# Antibody Fv variants against an Xre/MbcA/ParS-like antitoxin

The target is an antitoxin Xre/MbcA/ParS-like toxin-binding domain-containing protein from Pseudomonadota.

Target sequence (residues unprefixed): MTKKSELELRIDELQILAIETFGTKTMADAWLHKENFALGATPISMAESESSLEEVKKVLSAISYGGVV

Starting Fv (heavy chain H:, light chain L:, each numbered sequentially): VH: EVQLVQSGAEVKKPGESLKISCKGSGYISTATWIGWVRQMPGKGLEWMGIIAPNRGRTRYSPSFQGQVTISADKSITTAYLQWSSLKASDTAMYYCARFPIIQPSPDSGLWGQGTLVTVSS VL: DIVMTQTPLSSPVTLGQPASISCRSSQSLPSAFGNIYLSWLQQRPGQPPRLLIYEASNRASGVPDRFSGSGAGTDFTLKISRVEAEDVGVYYCMQDDQFPYTFGGGTKVEIK

The predicted pose of the binder on its target:
Amino acid sequence: MTKKSELELRIDELQILAIETFGTKTMADAWLHKENFALGATPISMAESESSLEEVKKVLSAISYGGVV
Amino acid sequence: EVQLVQSGAEVKKPGESLKISCKGSGYISTATWIGWVRQMPGKGLEWMGIIAPNRGRTRYSPSFQGQVTISADKSITTAYLQWSSLKASDTAMYYCARFPIIQPSPDSGLWGQGTLVTVSS
Amino acid sequence: DIVMTQTPLSSPVTLGQPASISCRSSQSLPSAFGNIYLSWLQQRPGQPPRLLIYEASNRASGVPDRFSGSGAGTDFTLKISRVEAEDVGVYYCMQDDQFPYTFGGGTKVEIK
């Protein structure tokens, strides 16, 4: 039985947060795979490290906070 | 090897509490949520809600929000569906299932065997 | 909520003949990046649901090739090329693109 790598766990977390932010798998998947000007990369590629993952989480948090108001 | 095993059938009276379980065994590499689905006798399927493996977050169908509680243990190997006060209208078969978080796969749609809950006076 | 509408309600079929089941969603189920979050489930009498088709057209593991799915947008079809006795049951379409996830009302396939 193979356990998940740290990268796989970070990808899982990012996917969950994106769905929570955008409300649909379609919108979350599209956002995660499109080059993001503010990040300089696709959001999904930022799961490569904890520090880059934290940058993406801040962007998602900003989207959620702005969207609620 | 990979399966969802639910707790056994229950016969209860109105007003009683109940907690039923769904235990996953085996390893799944695909990211999934555990969801609960109701099937009233002779009726179709109704999605009740899910629990995410990360931080145990839940999301409910509006029809079930406030009517049940979905929870899981810390390892997210067992999910629970709970009523604080059962009604006769809660009589149904309850299934747990795995749903893909985003990416579906040939093996990601596993269903438990079901738990029959009968609520009668 | 996305409403999923199945037709027919009942499909009596002569053994060995084809069956076709339609599912229509109240909103488009987009696949801009190749993913269509539309599934088909089979529920044999007295059994739990079983995944047959995911992403509108992909067979799940262990599903015979007589089952095929097709469609896009709001219109989806499940076909059974040659109905066998073991295919008796209720078939559901389901969307899992957005919460709440929703099912069609079901189509009963039976041998006439």

All structures and outcomes here come from computed predictions, not from measurements.

Variant 1. With D to S at position L:96 and Y to G at position L:101, predicted binding is reduced. In the parent, the starting Fv, L:D96 in CDR-L3 holds target K25 through a salt bridge and a backbone hydrogen bond, while L:Y101 grazes the same lysine. The variant cannot be placed reliably on the target. Losing the charge pair is a plausible cause, though glycine may also loosen the loop. Neither mutation is kept.

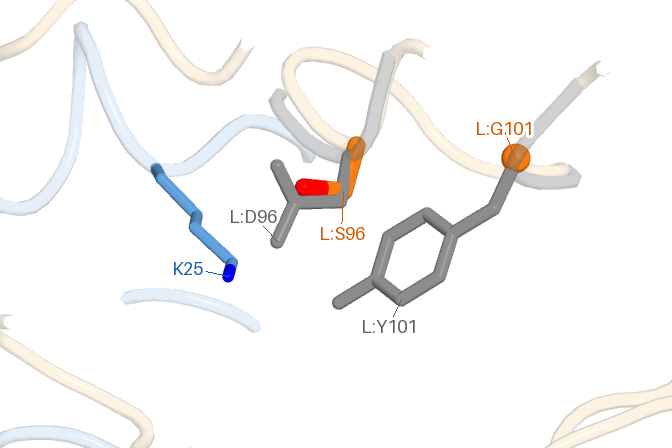
D to S at position L:96 and Y to G at position L:101 near target K25, overlaid on the parent's pose, with old side chains gray, new ones orange and target residues blue. Dashes in these pictures mark polar contacts in a single prediction; only those that persist from model to model count as bonds in the text.

Variant 2. In the model, N to Y at position H:54 leaves the binder about as sticky toward the target as before. This CDR-H2 asparagine only brushes target E13 and I16, and tyrosine only brushes E13. The site appears peripheral enough to accept a ring without profiting from it. The parent stands.

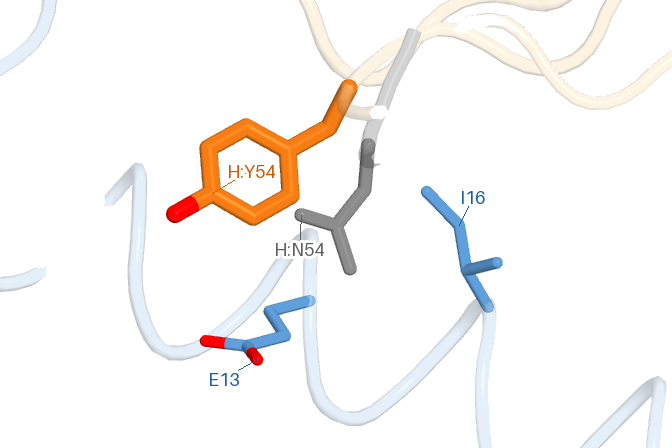
N to Y at position H:54, with target E13 and I16.

Variant 3. The outcome of S to E at position L:31 and A to V at position L:32 is a predicted gain in binding. Neither original CDR-L1 residue makes a lasting target contact, nor does L:E31. L:V32, however, rests against target T26 and A30, and L:Y37 and L:D97 also gain packing against T26. The contacts point to valine's added nonpolar surface, although the mutations are not tested separately. Both carry forward into the new parent.

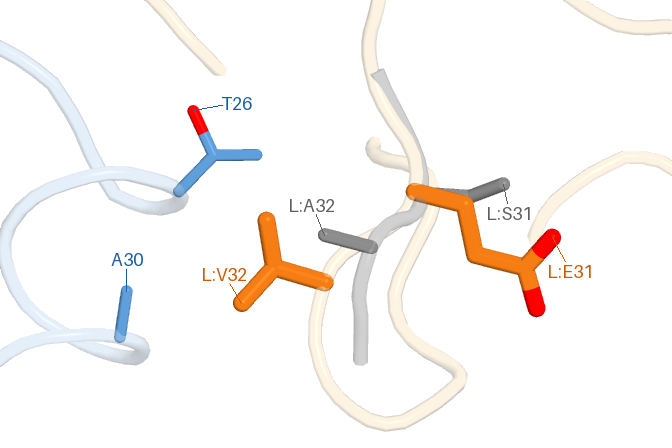
A to V at position L:32 and S to E at position L:31, with target T26 and A30.

Variant 4. The binder bearing P to Y at position L:30 is expected to stick less well than the parent. The proline lies against target T26, and the tyrosine variant has no dependable pose. Proline restricts the backbone, so it may hold CDR-L1 in a shape that a bulky, less constrained residue disturbs. The mutation is dropped.

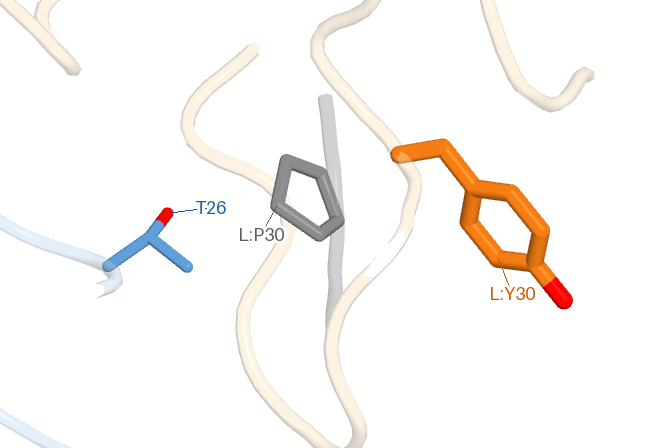
P to Y at position L:30, with target T26.

Variant 5. With S to W at position H:29 and D to S at position L:97, modelled binding is sharply reduced. In the parent, H:S29 in CDR-H1 just reaches target K4, whereas L:D97 hydrogen bonds to the backbone of target K25 and T26 and to the T26 side chain. The variant's placement is uncertain. Serine may be too short to sustain that network, or tryptophan may crowd its surroundings. The parent is retained.

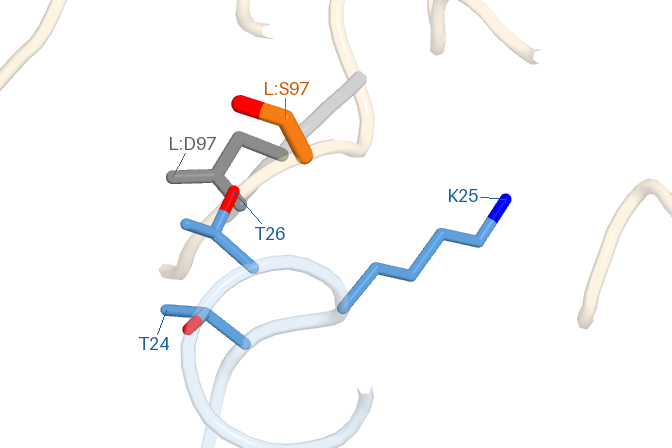
D to S at position L:97, with target T24, K25 and T26.

Variant 6. In the prediction, S to D at position H:29 and N to K at position L:35 make the binder much stickier. Where serine hardly met target K4, H:D29 forms a salt bridge with it and packs against K4 and L9, despite the nearby negative charge of target D12. In CDR-L1, L:K35 replaces a hydrogen bond to target D29 with a salt bridge. That aspartate also gains contacts from L:V32 and L:Y37, and H:I102 reaches target A28. Each mutation supplies a complementary charge, so either or both may be responsible. This variant becomes the parent.

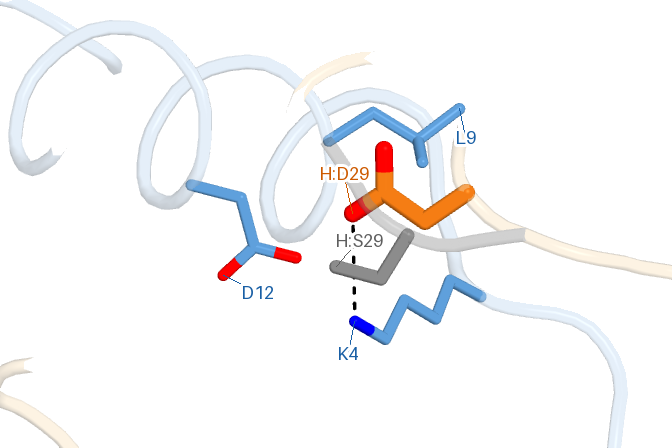
S to D at position H:29, with target K4, L9 and D12 and the old binder overlaid on the new pose.

Variant 7. The outcome of I to K at position H:102 is a computed loss of binding. This CDR-H3 isoleucine nestles among target Q15, I19, K25, A28 and D29, and lysine keeps only Q15. The salt bridge from L:K35 to target D29 also disappears. The site seems to suit a branched hydrophobic side chain better than a long, charged one, and isoleucine stays.

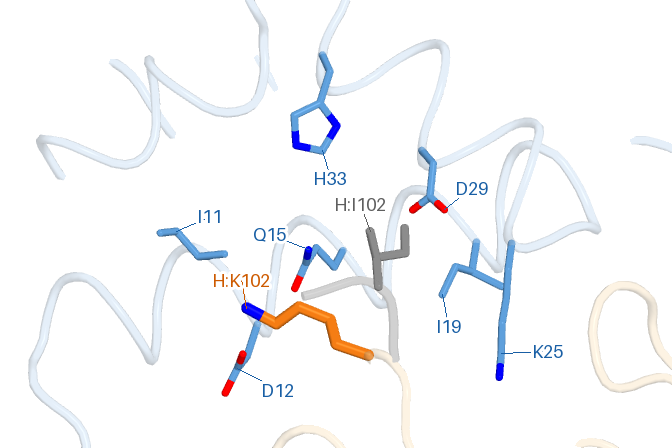
I to K at position H:102, with target residues including Q15, I19, K25 and D29.

Variant 8. The binder bearing V to I at position L:32 and D to K at position L:96 is predicted to stick far worse than the parent. No trustworthy pose emerges. Lysine puts a positive charge where aspartate paired with target K25, which suggests repulsion. Isoleucine could also overfill valine's place against target T26, D29 and A30. Both mutations are set aside.

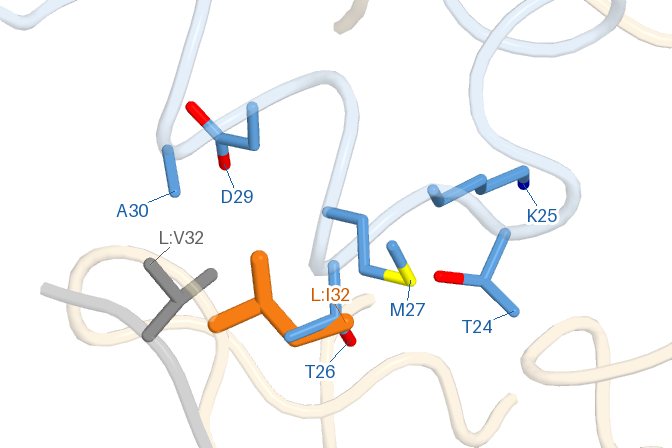
V to I at position L:32, overlaid on the parent's pose, with target residues including T26, D29 and A30.

Variant 9. With D to Y at position L:96, binding is expected to fall steeply. Tyrosine keeps the backbone hydrogen bond to target K25 but loses the salt bridge. The binder shifts, parting H:W33 from target I19 and breaking the hydrogen bond from H:P100 to K25. New contacts from H:R59 and H:I102 apparently do not compensate. This single mutation supports a need for the acid, consistent with the paired serine and lysine variants. The parent keeps L:D96.

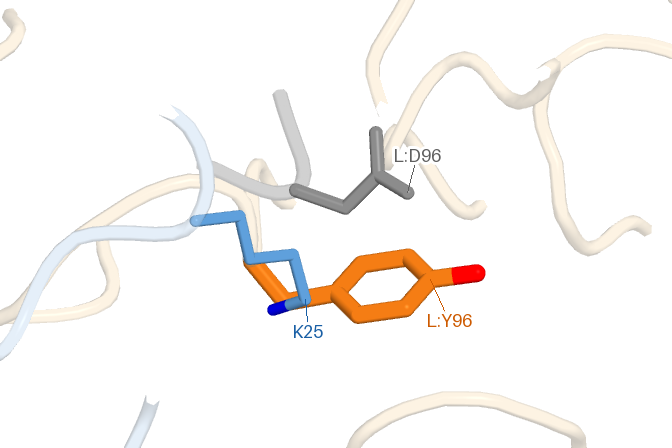
D to Y at position L:96, with target K25.

Variant 10. As modelled, Y to H at position H:27 renders the binder neither appreciably more nor less sticky. The CDR-H1 tyrosine only skims target K3 in this parent, and histidine sits more fully against it. Exchanging rings beside the target's N-terminal loop seems to matter little, and tyrosine is retained.

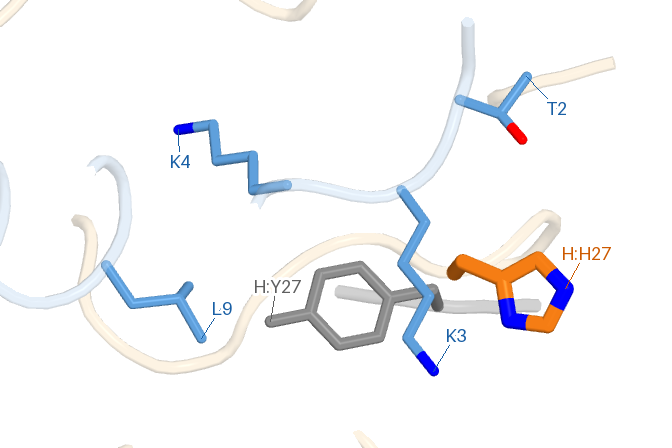
Y to H at position H:27, with target T2, K3, K4 and L9.

Variant 11. The result of F to I at position L:33 and Y to N at position L:101 is a loss of predicted binding. L:F33 covers target D29, A30 and H33, whereas isoleucine misses A30. L:N101 gives up tyrosine's faint contact with target K25, and the L:K35 salt bridge is lost too. Either aromatic ring may help seat the light chain. The parent is unchanged.

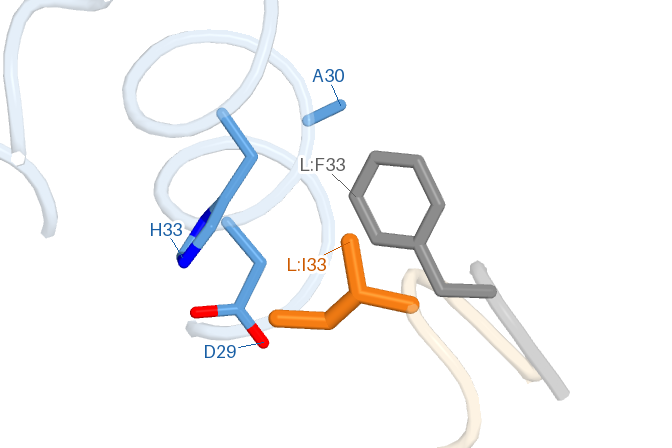
F to I at position L:33, with target D29, A30 and H33.

Variant 12. The binder bearing I to E at position H:101 is computed to stick better than the parent. Isoleucine packs against target D12, Q15 and I16 and makes a backbone hydrogen bond to K25. Glutamate loses these contacts and sits near the like charge of D12, so its own contacts do not explain the result. The benefit may be indirect: H:Y27 gains a hydrogen bond to target E8, H:I102 a backbone hydrogen bond to Q15, and H:Q103 packing against I11. The mutation carries forward.

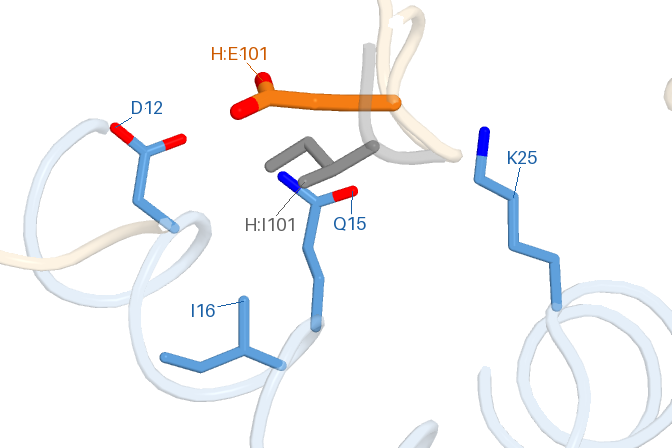
I to E at position H:101, with target D12, Q15, I16 and K25.

Variant 13. With A to I at position H:31 and I to L at position H:102, predicted binding weakens. H:I31 presses against target L9, D12 and E13, which alanine only grazed. H:L102 packs against target Q15, I19 and K25 but loses A28, D29 and the hydrogen bond to Q15. H:Y27 and H:D29 also lose packing against target K4, although contacts with M1 appear elsewhere. Extra bulk in CDR-H1 or altered branching in CDR-H3 could be responsible. Neither mutation is adopted.

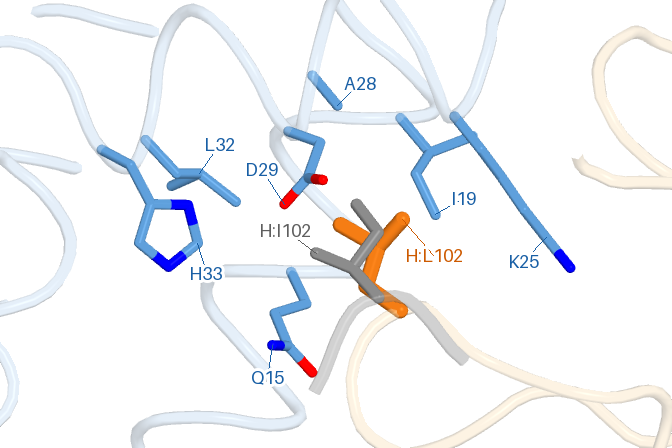
I to L at position H:102, with target residues including Q15, I19, K25, A28 and D29.

Variant 14. In the model, S to E at position H:105 and K to N at position L:35 make the binder far less sticky. H:S105 lightly touches target K4, while glutamate finds no stable partner. L:N35 returns to a hydrogen bond with target D29 in place of the salt bridge, and H:Y27 loses its bond to target E8. The missing charge pair probably contributes, but another acid in CDR-H3 may also be costly. The parent stands.

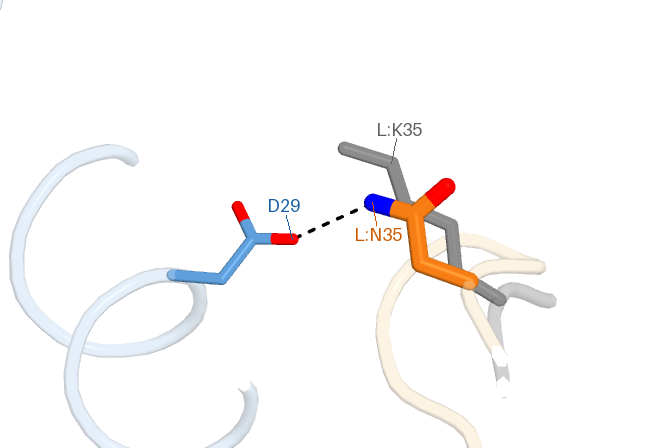
K to N at position L:35, with target D29.

Variant 15. The outcome of Y to E at position H:27 and K to N at position L:35 is a predicted loss of binding. In this parent, H:Y27 lies along target T2, K3, K4 and E8 and hydrogen bonds to T2 and E8. Glutamate retains only the packing against T2 and K3. L:N35 again trades the salt bridge to target D29 for a hydrogen bond. Both variants with this reversion fare worse, which argues for lysine without isolating its effect. Neither mutation is kept.

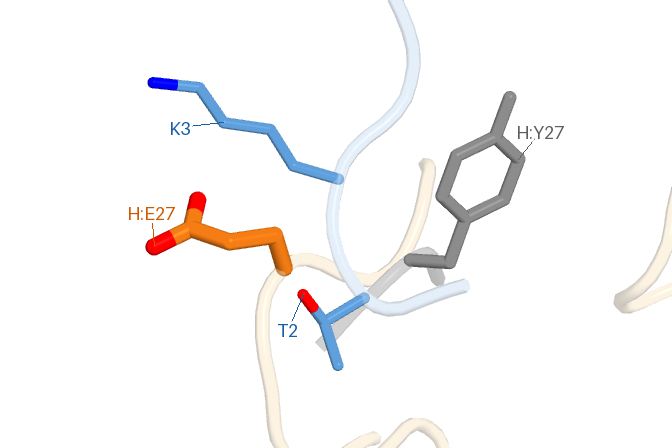
Y to E at position H:27, with target T2 and K3 and the old binder overlaid on the new pose.

The best design overall is variant 12, predicted to bind far better than the starting Fv. It carries H:D29, H:E101, L:E31, L:V32 and L:K35.

Final sequence: VH: EVQLVQSGAEVKKPGESLKISCKGSGYIDTATWIGWVRQMPGKGLEWMGIIAPNRGRTRYSPSFQGQVTISADKSITTAYLQWSSLKASDTAMYYCARFPEIQPSPDSGLWGQGTLVTVSS VL: DIVMTQTPLSSPVTLGQPASISCRSSQSLPEVFGKIYLSWLQQRPGQPPRLLIYEASNRASGVPDRFSGSGAGTDFTLKISRVEAEDVGVYYCMQDDQFPYTFGGGTKVEIK

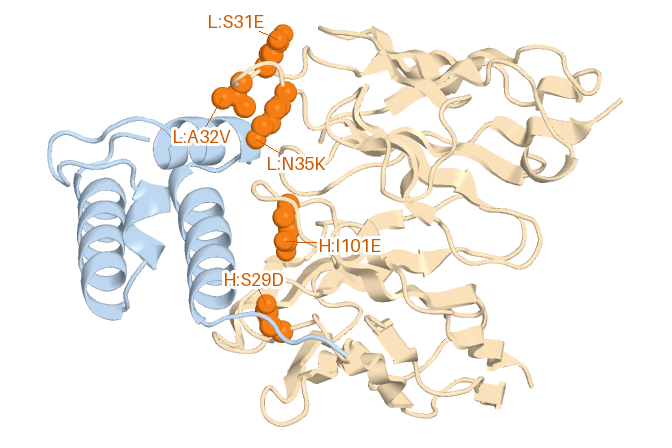
The final complex, with the target pale blue, the binder pale orange and side chains that differ from the start as orange spheres.

The predictions favor complementary charges at three sites: L:D96 against target K25, L:K35 against target D29, and H:D29 with H:D107 against target K4. Of these, only L:D96 is tested alone. They also favor keeping the hydrogen bonds from L:D97 to target K25 and T26.

Around those polar anchors, the preferred packing comes from isoleucine at H:102, proline at L:30, a compact valine at L:32 and aromatic rings at L:33 and H:27, though much of this evidence comes from paired mutations. Glutamate is favored over isoleucine at H:101, apparently through its neighbors' contacts. The clearest changes to avoid are removing the acid at L:96, placing lysine at H:102 and exchanging L:P30 for a bulky ring.